# Tuning an antibody Fv against an HMA domain-containing protein

A phenylalanine on a β-strand marked the center of the binding site on the target, an HMA domain-containing protein from Bacilli. To one side lay a partly hydrophobic helix face, and to the other, strands and loops rich in charged residues. All structures and binding effects described here were computed, not measured.

Target sequence: MAEETIFVNDATSEKPIQEIERLLHQLDGIERVLLDTSDGEIKVEFDDEKISIEQIVNTLKQHNFC

Starting Fv: VH: EVQLVQSGAEVKKPGASVKVSCKASGYNFDVHIIHWVRQAPGQGLEWIGGIFPAFGTTKYRQKFQGRVTMTADTSTSTVYMELSSLRSEDTAVYYCARHGGRSSSGDDNEPLGVWGQGTLVTVSS VL: DVQVTQSPSSLSASVGDRVTITCRSSQSLLSSSGRNLLSWYLHKPGKAPQLLIYEGSNRASGVPDRFSGSGSGTDFTLTISSLQPEDFATYYCMQDYSRPLTFGQGTKVEIK

Here is the predicted structure of the unmutated complex.
């Protein structure tokens, strides 16, 4: 089980926050997604045997959350 | 294997700017936060801010907001910290450090386990 | 901001002594996943800080077993079971529960 923190500019509004949560939870291996709306941070807990941080970051890029 | 190597010492006058570099090697630079921490003479450690290189997104401690800019060049695996409007109290050793994750794979849980060697910035008249 | 406060600010001890340094947080550092987001660093003049303990009690790789961390929530302790000459340094706790990241004011350990 692994954990990473990612700075995301759009995580400070409610619509992008809900979209990020929904998107990441569609991925196999995502255990928890914690969003800090005041600071624009995402903390992701994931099974690193199923998904890598690189895959998570690429998914966010593909959906324009950077 | 995992290394952070910083640029050399700088001497600046008040009102000037300084840009310190931090070159990373031995891991996937893009997906781990790089933090900047400083220590002024006789003082403790003070966090300045951090950057997530893949997105170029930053967070700064409030007292530095408006004076600090952090950038990342993913093609050279290098982060830069620029501090403007320098004052004598900005004299310090500046360190970069990687946020937690595995050493070579980047996913271990150790926070700030890898540090650069430090860069002395001296601000004097 | 989450503040962390160390005690004592300095101490003097002999080789072989047990040394205890405390760190108190203004709020709980226990994450929802049950991890204490508090780390301890050693810092010597002219060198980069060195991670000793993470998540309150885990020794970082290569750290001698005379260093141990304990505590949970708001109260944490770094213990050096038998002080060695190379342990002369300033020790810092740091919280990474929230931003800004904050360090304690430091504890200078002097060897007699």
């Amino acid at each position: 089980m692994a954990e990473e923190t990612i700075f995301v500019n759009d995580a400070t509004s409610e619509k992008p926050i809900q979209e990020i949560e929904r998107l990441l939870h569609q991925l196999d291996g995502i255990e928890r997604v914690l969003l800090d709306t005041s600071d624009g941070e995402i903390k992701v807990e994931f099974d690193d045997e199923k998904i890598s941080i690189e895959q998570i970051v690429n998914t966010l890029k593909q959906h324009n959350f950077c | 294997e995992v290394q952070l190597v910083q640029s050399g010492a700088e001497v600046k006058k008040p009102g000037a700017s300084v840009k310190v570099s931090c070159k990373a090697s031995g891991y996937n630079f893009d997906v781990h936060i790089i933090h900047w921490v400083r220590q002024a003479p006789g003082q403790g450690l003070e966090w300045i801010g951090g950057i997530f290189p893949a997105f170029g997104t930053t967070k700064y401690r409030q007292k530095f907001q408006g004076r600090v800019t952090m950038t990342a060049d993913t093609s050279t695996s290098t982060v830069y910290m620029e501090l403007s409007s320098l004052r004598s109290e900005d004299t310090a050793v500046y360190y970069c450090a990687r946020h937690g994750g595995r050493s070579s794979s980047g996913d271990d849980n150790e926070p700030l386990g890898v540090w650069g060697q430090g860069t002395l910035v001296t601000v004097s008249s | 901001d989450v503040q962390v406060t160390q005690s004592p600010s300095s101490l003097s001890a002999s080789v072989g002594d047990r040394v205890t340094i405390t760190c108190r947080s203004s709020q709980s550092l226990l994450s929802s996943s049950g991890r204490n987001l508090l780390s301890w660093y050693l810092h010597k003049p002219g060198k980069a800080p060195q991670l000793l303990i993470y998540e309150g009690s885990n020794r970082a790789s290569g750290v001698p077993d005379r260093f141990s961390g304990s505590g949970s929530g708001t109260d944490f302790t770094l213990t050096i079971s038998s002080l060695q000459p190379e342990d002369f340094a300033t020790y810092y706790c740091m919280q990474d529960y929230s931003r800004p990241l904050t360090f304690g004011q430091g504890t200078k350990v002097e060897i007699k």

Antibody residues are labeled HC (heavy chain) or LC (light chain) and numbered sequentially along each chain. At the start, HC Ile33, Phe52, Thr57 and Lys59 surrounded that phenylalanine, target Phe7, while HC Val31 and Phe55 reached the helix. The light chain met the charged flank. Each mutant was made from, and compared with, the best design so far.

## HC p.Thr57His

Histidine at HC position 57, in CDR-H2, sharply reduced predicted binding. Threonine had hydrogen-bonded to the backbone of target Phe7 and rested against Phe7, Val8 and Asn9. The mutant could not be placed reliably, perhaps because an imidazole could not reproduce the short hydroxyl's bond to the strand.

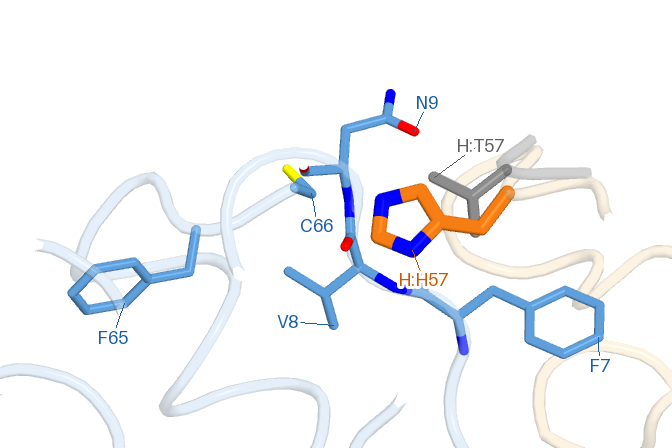
HC p.Thr57His is laid onto the earlier design's pose, with the old side chain gray, the new one orange, and target residues including Phe7, Val8 and Asn9 blue. In every panel, a dashed line is a polar contact in that particular model; the text counts only contacts that most of the models share.

## HC p.Phe55Pro

Predicted affinity fell steeply when proline replaced HC Phe55. This CDR-H2 ring had bridged target Ile6 and Val8 on the strand, Val57, Leu60 and Lys61 on the helix, and Cys66. No dependable binding mode emerged. Proline probably left this largely hydrophobic patch unfilled and may have distorted the loop.

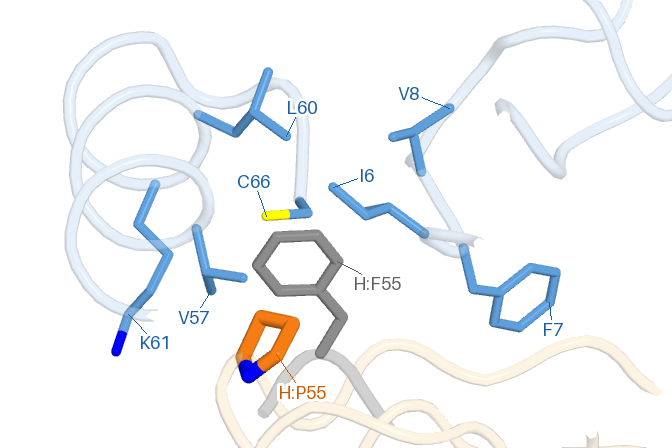
HC p.Phe55Pro is shown with target Ile6, Val8, Val57, Leu60, Lys61 and Cys66.

## LC p.Ser32Leu

Leucine in place of LC Ser32, in CDR-L1, was disfavored by the calculation. Serine had hydrogen-bonded to target Arg32, whereas the mutant's placement was uncertain. A purely hydrocarbon side chain may have suited this polar contact poorly.

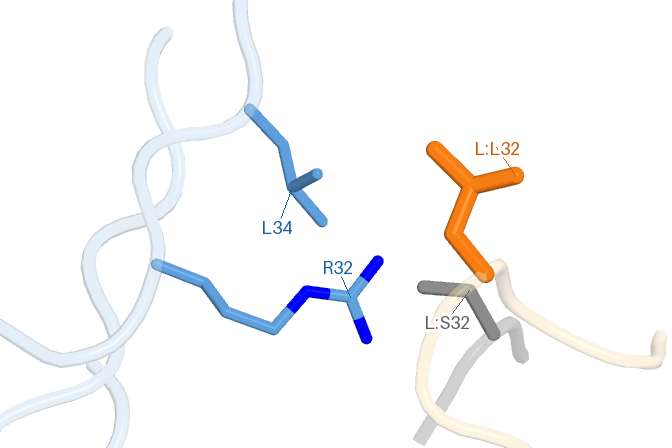
LC p.Ser32Leu appears beside target Arg32 and Leu34.

## HC p.Phe52Tyr + HC p.Asp107Leu

With tyrosine at HC 52 and leucine at HC 107, the modelled interface deteriorated severely. HC Phe52 had lain against target Ile6, Phe7 and Val57, where an added hydroxyl could be costly to bury. HC Asp107, in CDR-H3, had sat near the like-charged target Asp48, so removing its charge might have relieved repulsion. The pair gave no trustworthy complex, and neither change could be blamed alone.

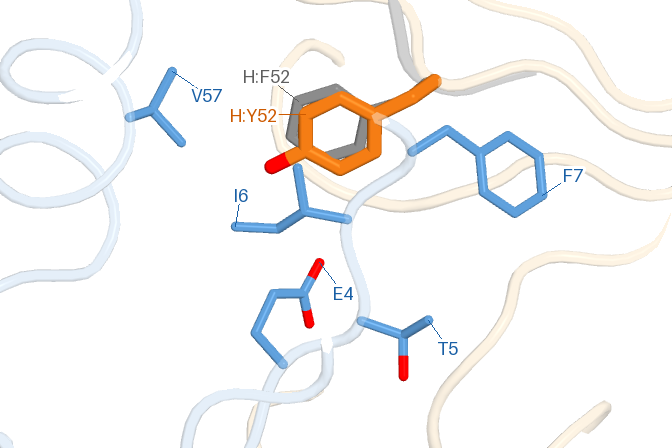
HC p.Phe52Tyr is drawn with target Ile6, Phe7 and Val57.

## LC p.Asp96His + LC p.Arg99Thr

Predicted affinity rose with histidine at LC 96 and threonine at LC 99, both in CDR-L3. LC Arg99 had touched target Asp39 and formed a salt bridge with Glu41. The shorter threonine gave up that bridge, but lay against target Phe7 and hydrogen-bonded to Asp39 through backbone and side chain. LC His96 made a backbone hydrogen bond to target Lys43, whereas aspartate had lacked a stable contact.

Nearby, LC Ser33 gained contact with target Arg32 and a hydrogen bond to Glu45, and LC Leu37 met target Lys43. The light chain seemed to have settled more closely, and both changes were carried forward.

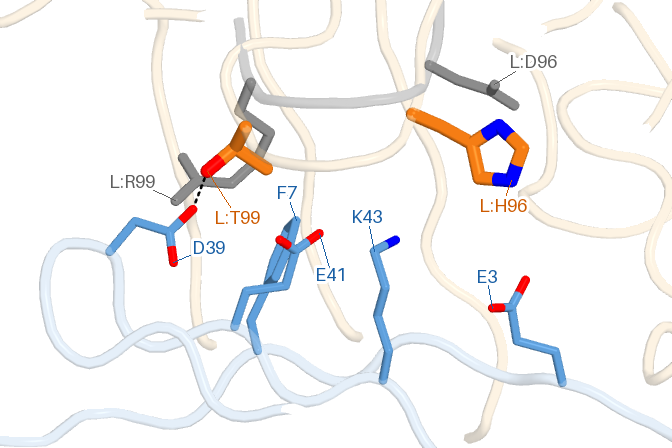
LC p.Asp96His + LC p.Arg99Thr is shown with target Phe7, Asp39, Glu41 and Lys43.

## LC p.Arg35Tyr + LC p.His96Asp

Placing tyrosine at LC 35, in CDR-L1, while restoring aspartate at LC 96 reduced predicted binding. LC Arg35 had by then only grazed target Met1 and Glu3, and tyrosine merely brushed Glu3. The backbone bond from LC 96 to target Lys43 survived, so it did not require histidine. Elsewhere, HC Asp107 lost its contacts with target Glu3 and Phe46, and LC Ser33 its packing against target Arg32. Either change could have caused these losses.

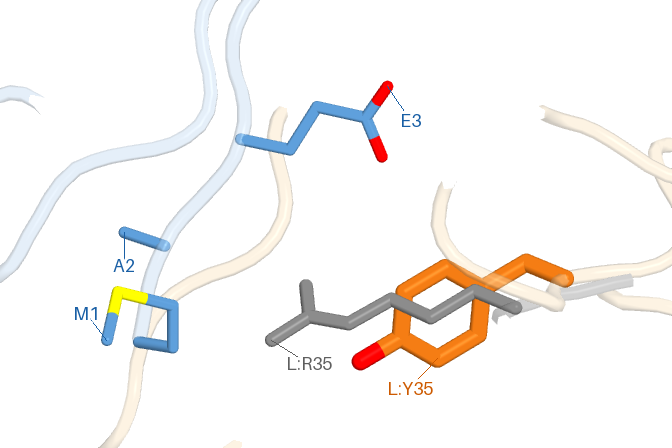
LC p.Arg35Tyr appears near target Met1, Ala2 and Glu3.

## HC p.Thr57His with the altered light chain

Histidine at HC 57 was again strongly disfavored by the calculation. Threonine had still held the backbone of target Phe7, and its replacement again left the complex ill defined. The light-chain changes did not compensate.

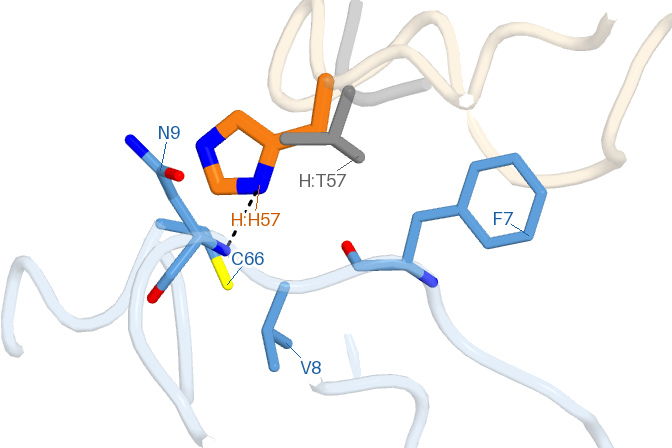
HC p.Thr57His is drawn with target Phe7, Val8, Asn9 and Cys66.

## HC p.Ile33Thr + LC p.Ser32Tyr

Threonine at HC 33, in CDR-H1, together with tyrosine at LC 32 decreased predicted affinity. Isoleucine had covered target Thr5 and Phe7; threonine kept the Phe7 contact and hydrogen-bonded to Glu4 and the Thr5 backbone. LC Tyr32 retained a backbone bond to target Arg32 and leaned on Arg32 and Leu34.

Other gains included a salt bridge from HC Lys59 to target Asp39, but HC Phe52 left target Phe7, and HC Asp107 lost its backbone bond to target Glu3. New polar contacts must pay for displacing water, and these may not have offset the lost packing.

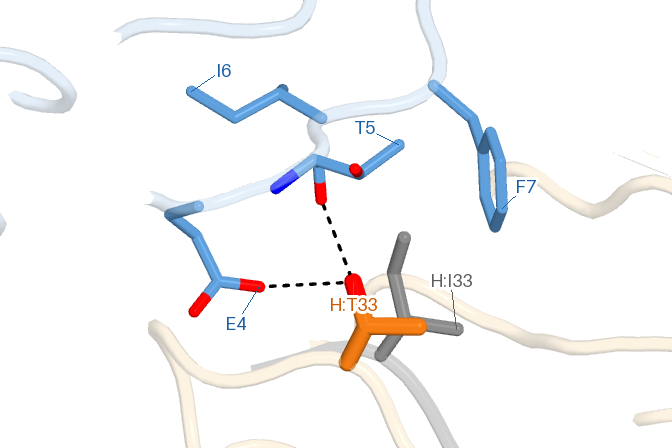
HC p.Ile33Thr is shown along target Glu4, Thr5, Ile6 and Phe7.

## LC p.Thr99His

The modelled interface deteriorated when LC Thr99 became histidine. The ring kept contact with target Phe7, hydrogen-bonded to Asp39 and reached Glu41, but the backbone bond to Asp39 disappeared. HC Val31 also parted from target Glu54 and Val57, while HC Asp108 bonded to target Thr5 but approached the like-charged Glu3. The larger side chain may have shifted the whole Fv.

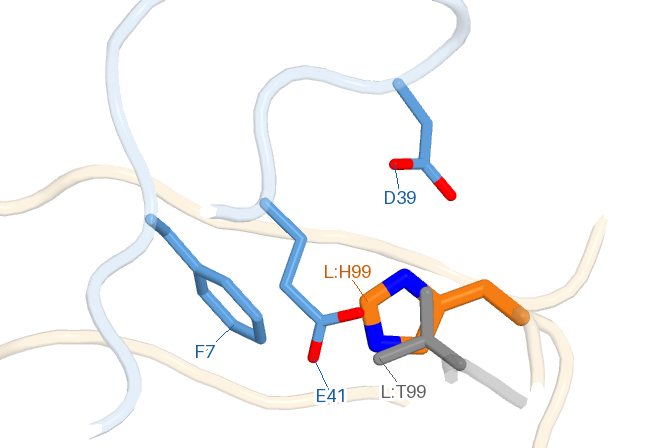
LC p.Thr99His appears with target Phe7, Asp39 and Glu41.

## HC p.Gly50Leu

Leucine at HC 50, in CDR-H2, caused a large fall in predicted affinity. Glycine had only just reached target Phe7, and the mutant found no convincing orientation. There was probably no room for a branched side chain beside that ring.

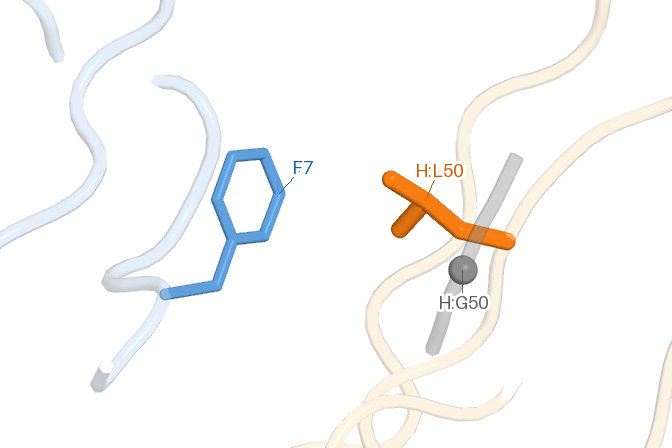
HC p.Gly50Leu is shown next to target Phe7.

## HC p.Phe55Ile

Predicted binding was greatly reduced by isoleucine at HC 55. The phenylalanine's bridge between strand and helix gave way to an uncertain complex. Hydrophobicity alone appeared insufficient without the ring's reach and flat shape.

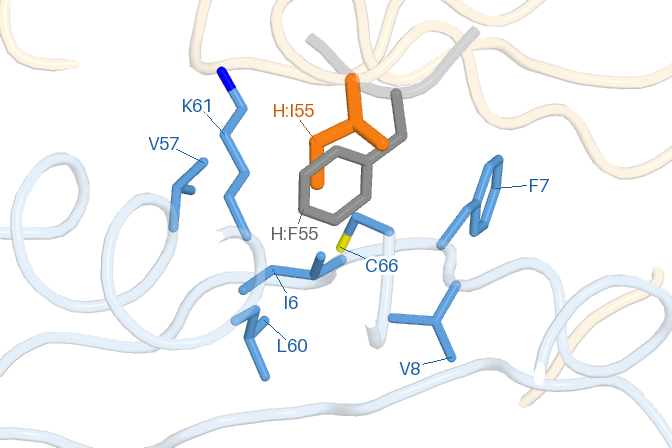
HC p.Phe55Ile is drawn among target Ile6, Val8, Val57, Leu60 and Lys61.

## HC p.Pro111Ile

The calculation favored isoleucine over proline at HC 111, in CDR-H3. Neither residue touched the target consistently, and HC Asp107 lost its backbone bond to target Glu3, so the contacts did not explain the gain. Removing proline's constraint may have relaxed the loop. The change was retained.

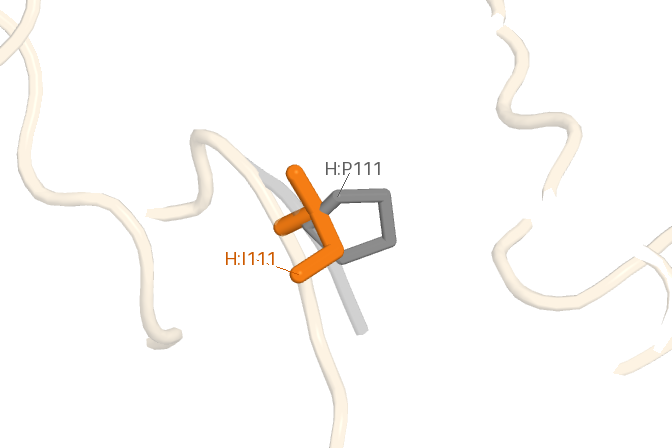
HC p.Pro111Ile is shown with no target residue close enough to draw.

## HC p.Phe55Thr

With threonine at HC 55, predicted affinity decreased sharply. Phenylalanine had contacted target Ile6, Val57, Leu60, Lys61 and Cys66, whereas this mutant had no reliable placement. Like proline and isoleucine, threonine was probably too short to span the patch, and it added polarity as well.

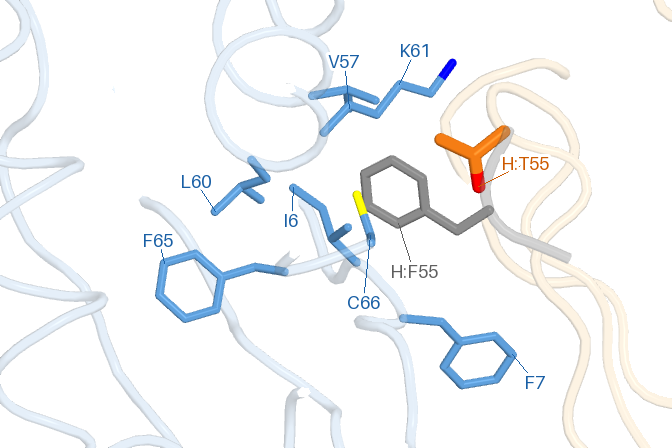
HC p.Phe55Thr appears with target Ile6, Val57, Leu60, Lys61 and Cys66.

## HC p.Val31Ile

Enlarging HC Val31, in CDR-H1, to isoleucine reduced predicted binding. Both side chains rested on target Ile53, Glu54 and Val57, so the contacts offered no clear cause. Valine may already have filled the space against the helix.

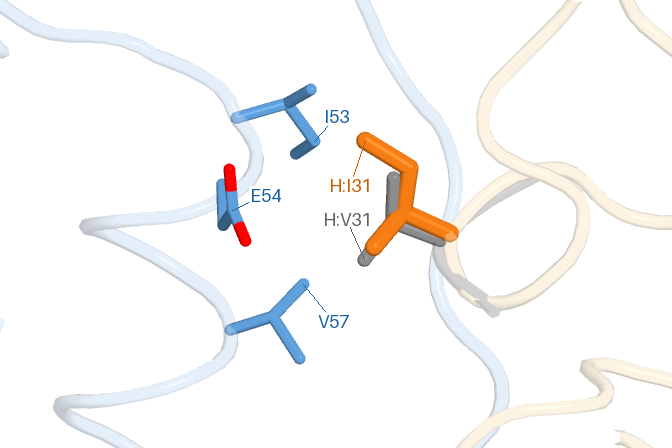
HC p.Val31Ile is shown against target Ile53, Glu54 and Val57.

## HC p.Gly100Arg

The modelled interface improved when arginine replaced HC Gly100 in CDR-H3. Glycine had made no lasting contact, and arginine only skimmed target Glu4. However, the backbones of HC Gly101, Arg102 and Ser104 gained hydrogen bonds to target Glu4, Glu3 and Asp48, respectively. HC His99 released target Thr5, and HC Asp107 no longer sat near the like-charged target Asp48. The benefit likely came from a rearranged loop, perhaps aided by positive charge near an acidic surface. This change was kept.

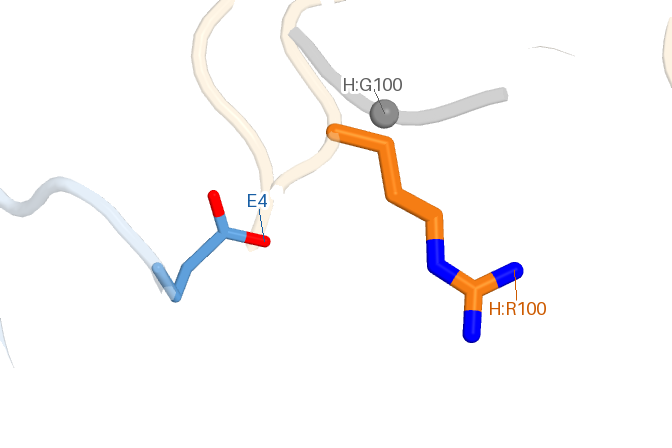
HC p.Gly100Arg is drawn near target Glu4.

## HC p.Thr57Tyr

Predicted affinity fell with tyrosine at HC 57. The ring preserved contact with target Phe7, Val8 and Asn9, reached Cys66, and hydrogen-bonded to Thr12 and the Cys66 backbone. Threonine's bond to the target Phe7 backbone was missing, however. Since a large residue could fit, that bond seemed a better explanation than size for threonine's advantage over both tyrosine and histidine.

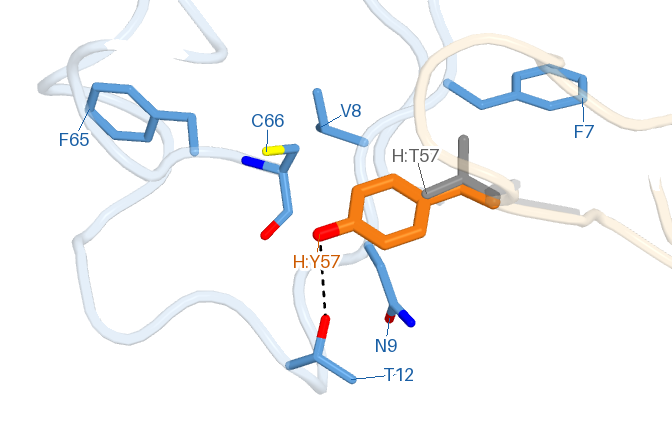
HC p.Thr57Tyr appears with target Phe7, Val8, Asn9, Thr12 and Cys66.

## The final design

The best design overall combined LC p.Asp96His + LC p.Arg99Thr + HC p.Pro111Ile + HC p.Gly100Arg. Its predicted binding was greatly improved over the start, and its interface was modelled with confidence, although LC Glu55 lay near the like-charged target Glu3.

Final Fv: VH: EVQLVQSGAEVKKPGASVKVSCKASGYNFDVHIIHWVRQAPGQGLEWIGGIFPAFGTTKYRQKFQGRVTMTADTSTSTVYMELSSLRSEDTAVYYCARHRGRSSSGDDNEILGVWGQGTLVTVSS VL: DVQVTQSPSSLSASVGDRVTITCRSSQSLLSSSGRNLLSWYLHKPGKAPQLLIYEGSNRASGVPDRFSGSGSGTDFTLTISSLQPEDFATYYCMQHYSTPLTFGQGTKVEIK

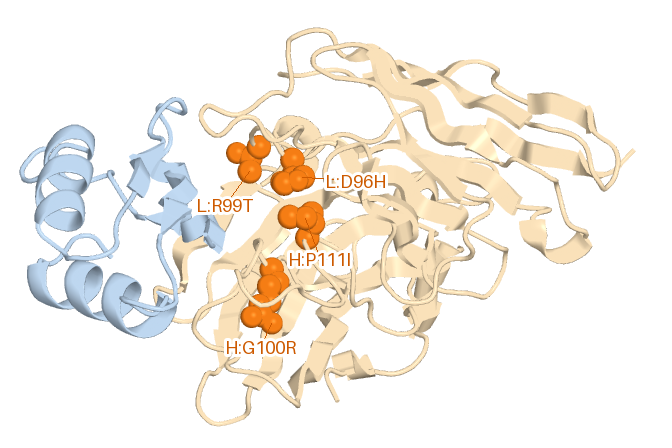
The final complex is shown with the target pale blue, the Fv pale orange, and side chains that differ from the start as orange spheres.

## What the target wanted from a binder

The predictions favored a close-fitting core around target Phe7 and the adjacent helix: phenylalanine at HC 55 to span strand and helix, threonine at HC 57 to hydrogen-bond to the strand backbone, glycine at HC 50 to leave room, and valine at HC 31. Nonpolar HC Ile33 and Phe52 completed this core, although each was changed only as part of a pair.

Predicted gains came from the CDR3 loops. The calculation favored a small hydrogen-bonding threonine at LC 99 together with histidine at LC 96, as well as HC Arg100 and Ile111, which seemed to act indirectly. It disfavored smaller nonaromatic residues at HC 55, rings at HC 57, leucine at LC 32, and added bulk at HC 31, HC 50 or LC 99. Extra contacts did not raise predicted affinity when core packing or the bond to the target Phe7 backbone was lost in exchange.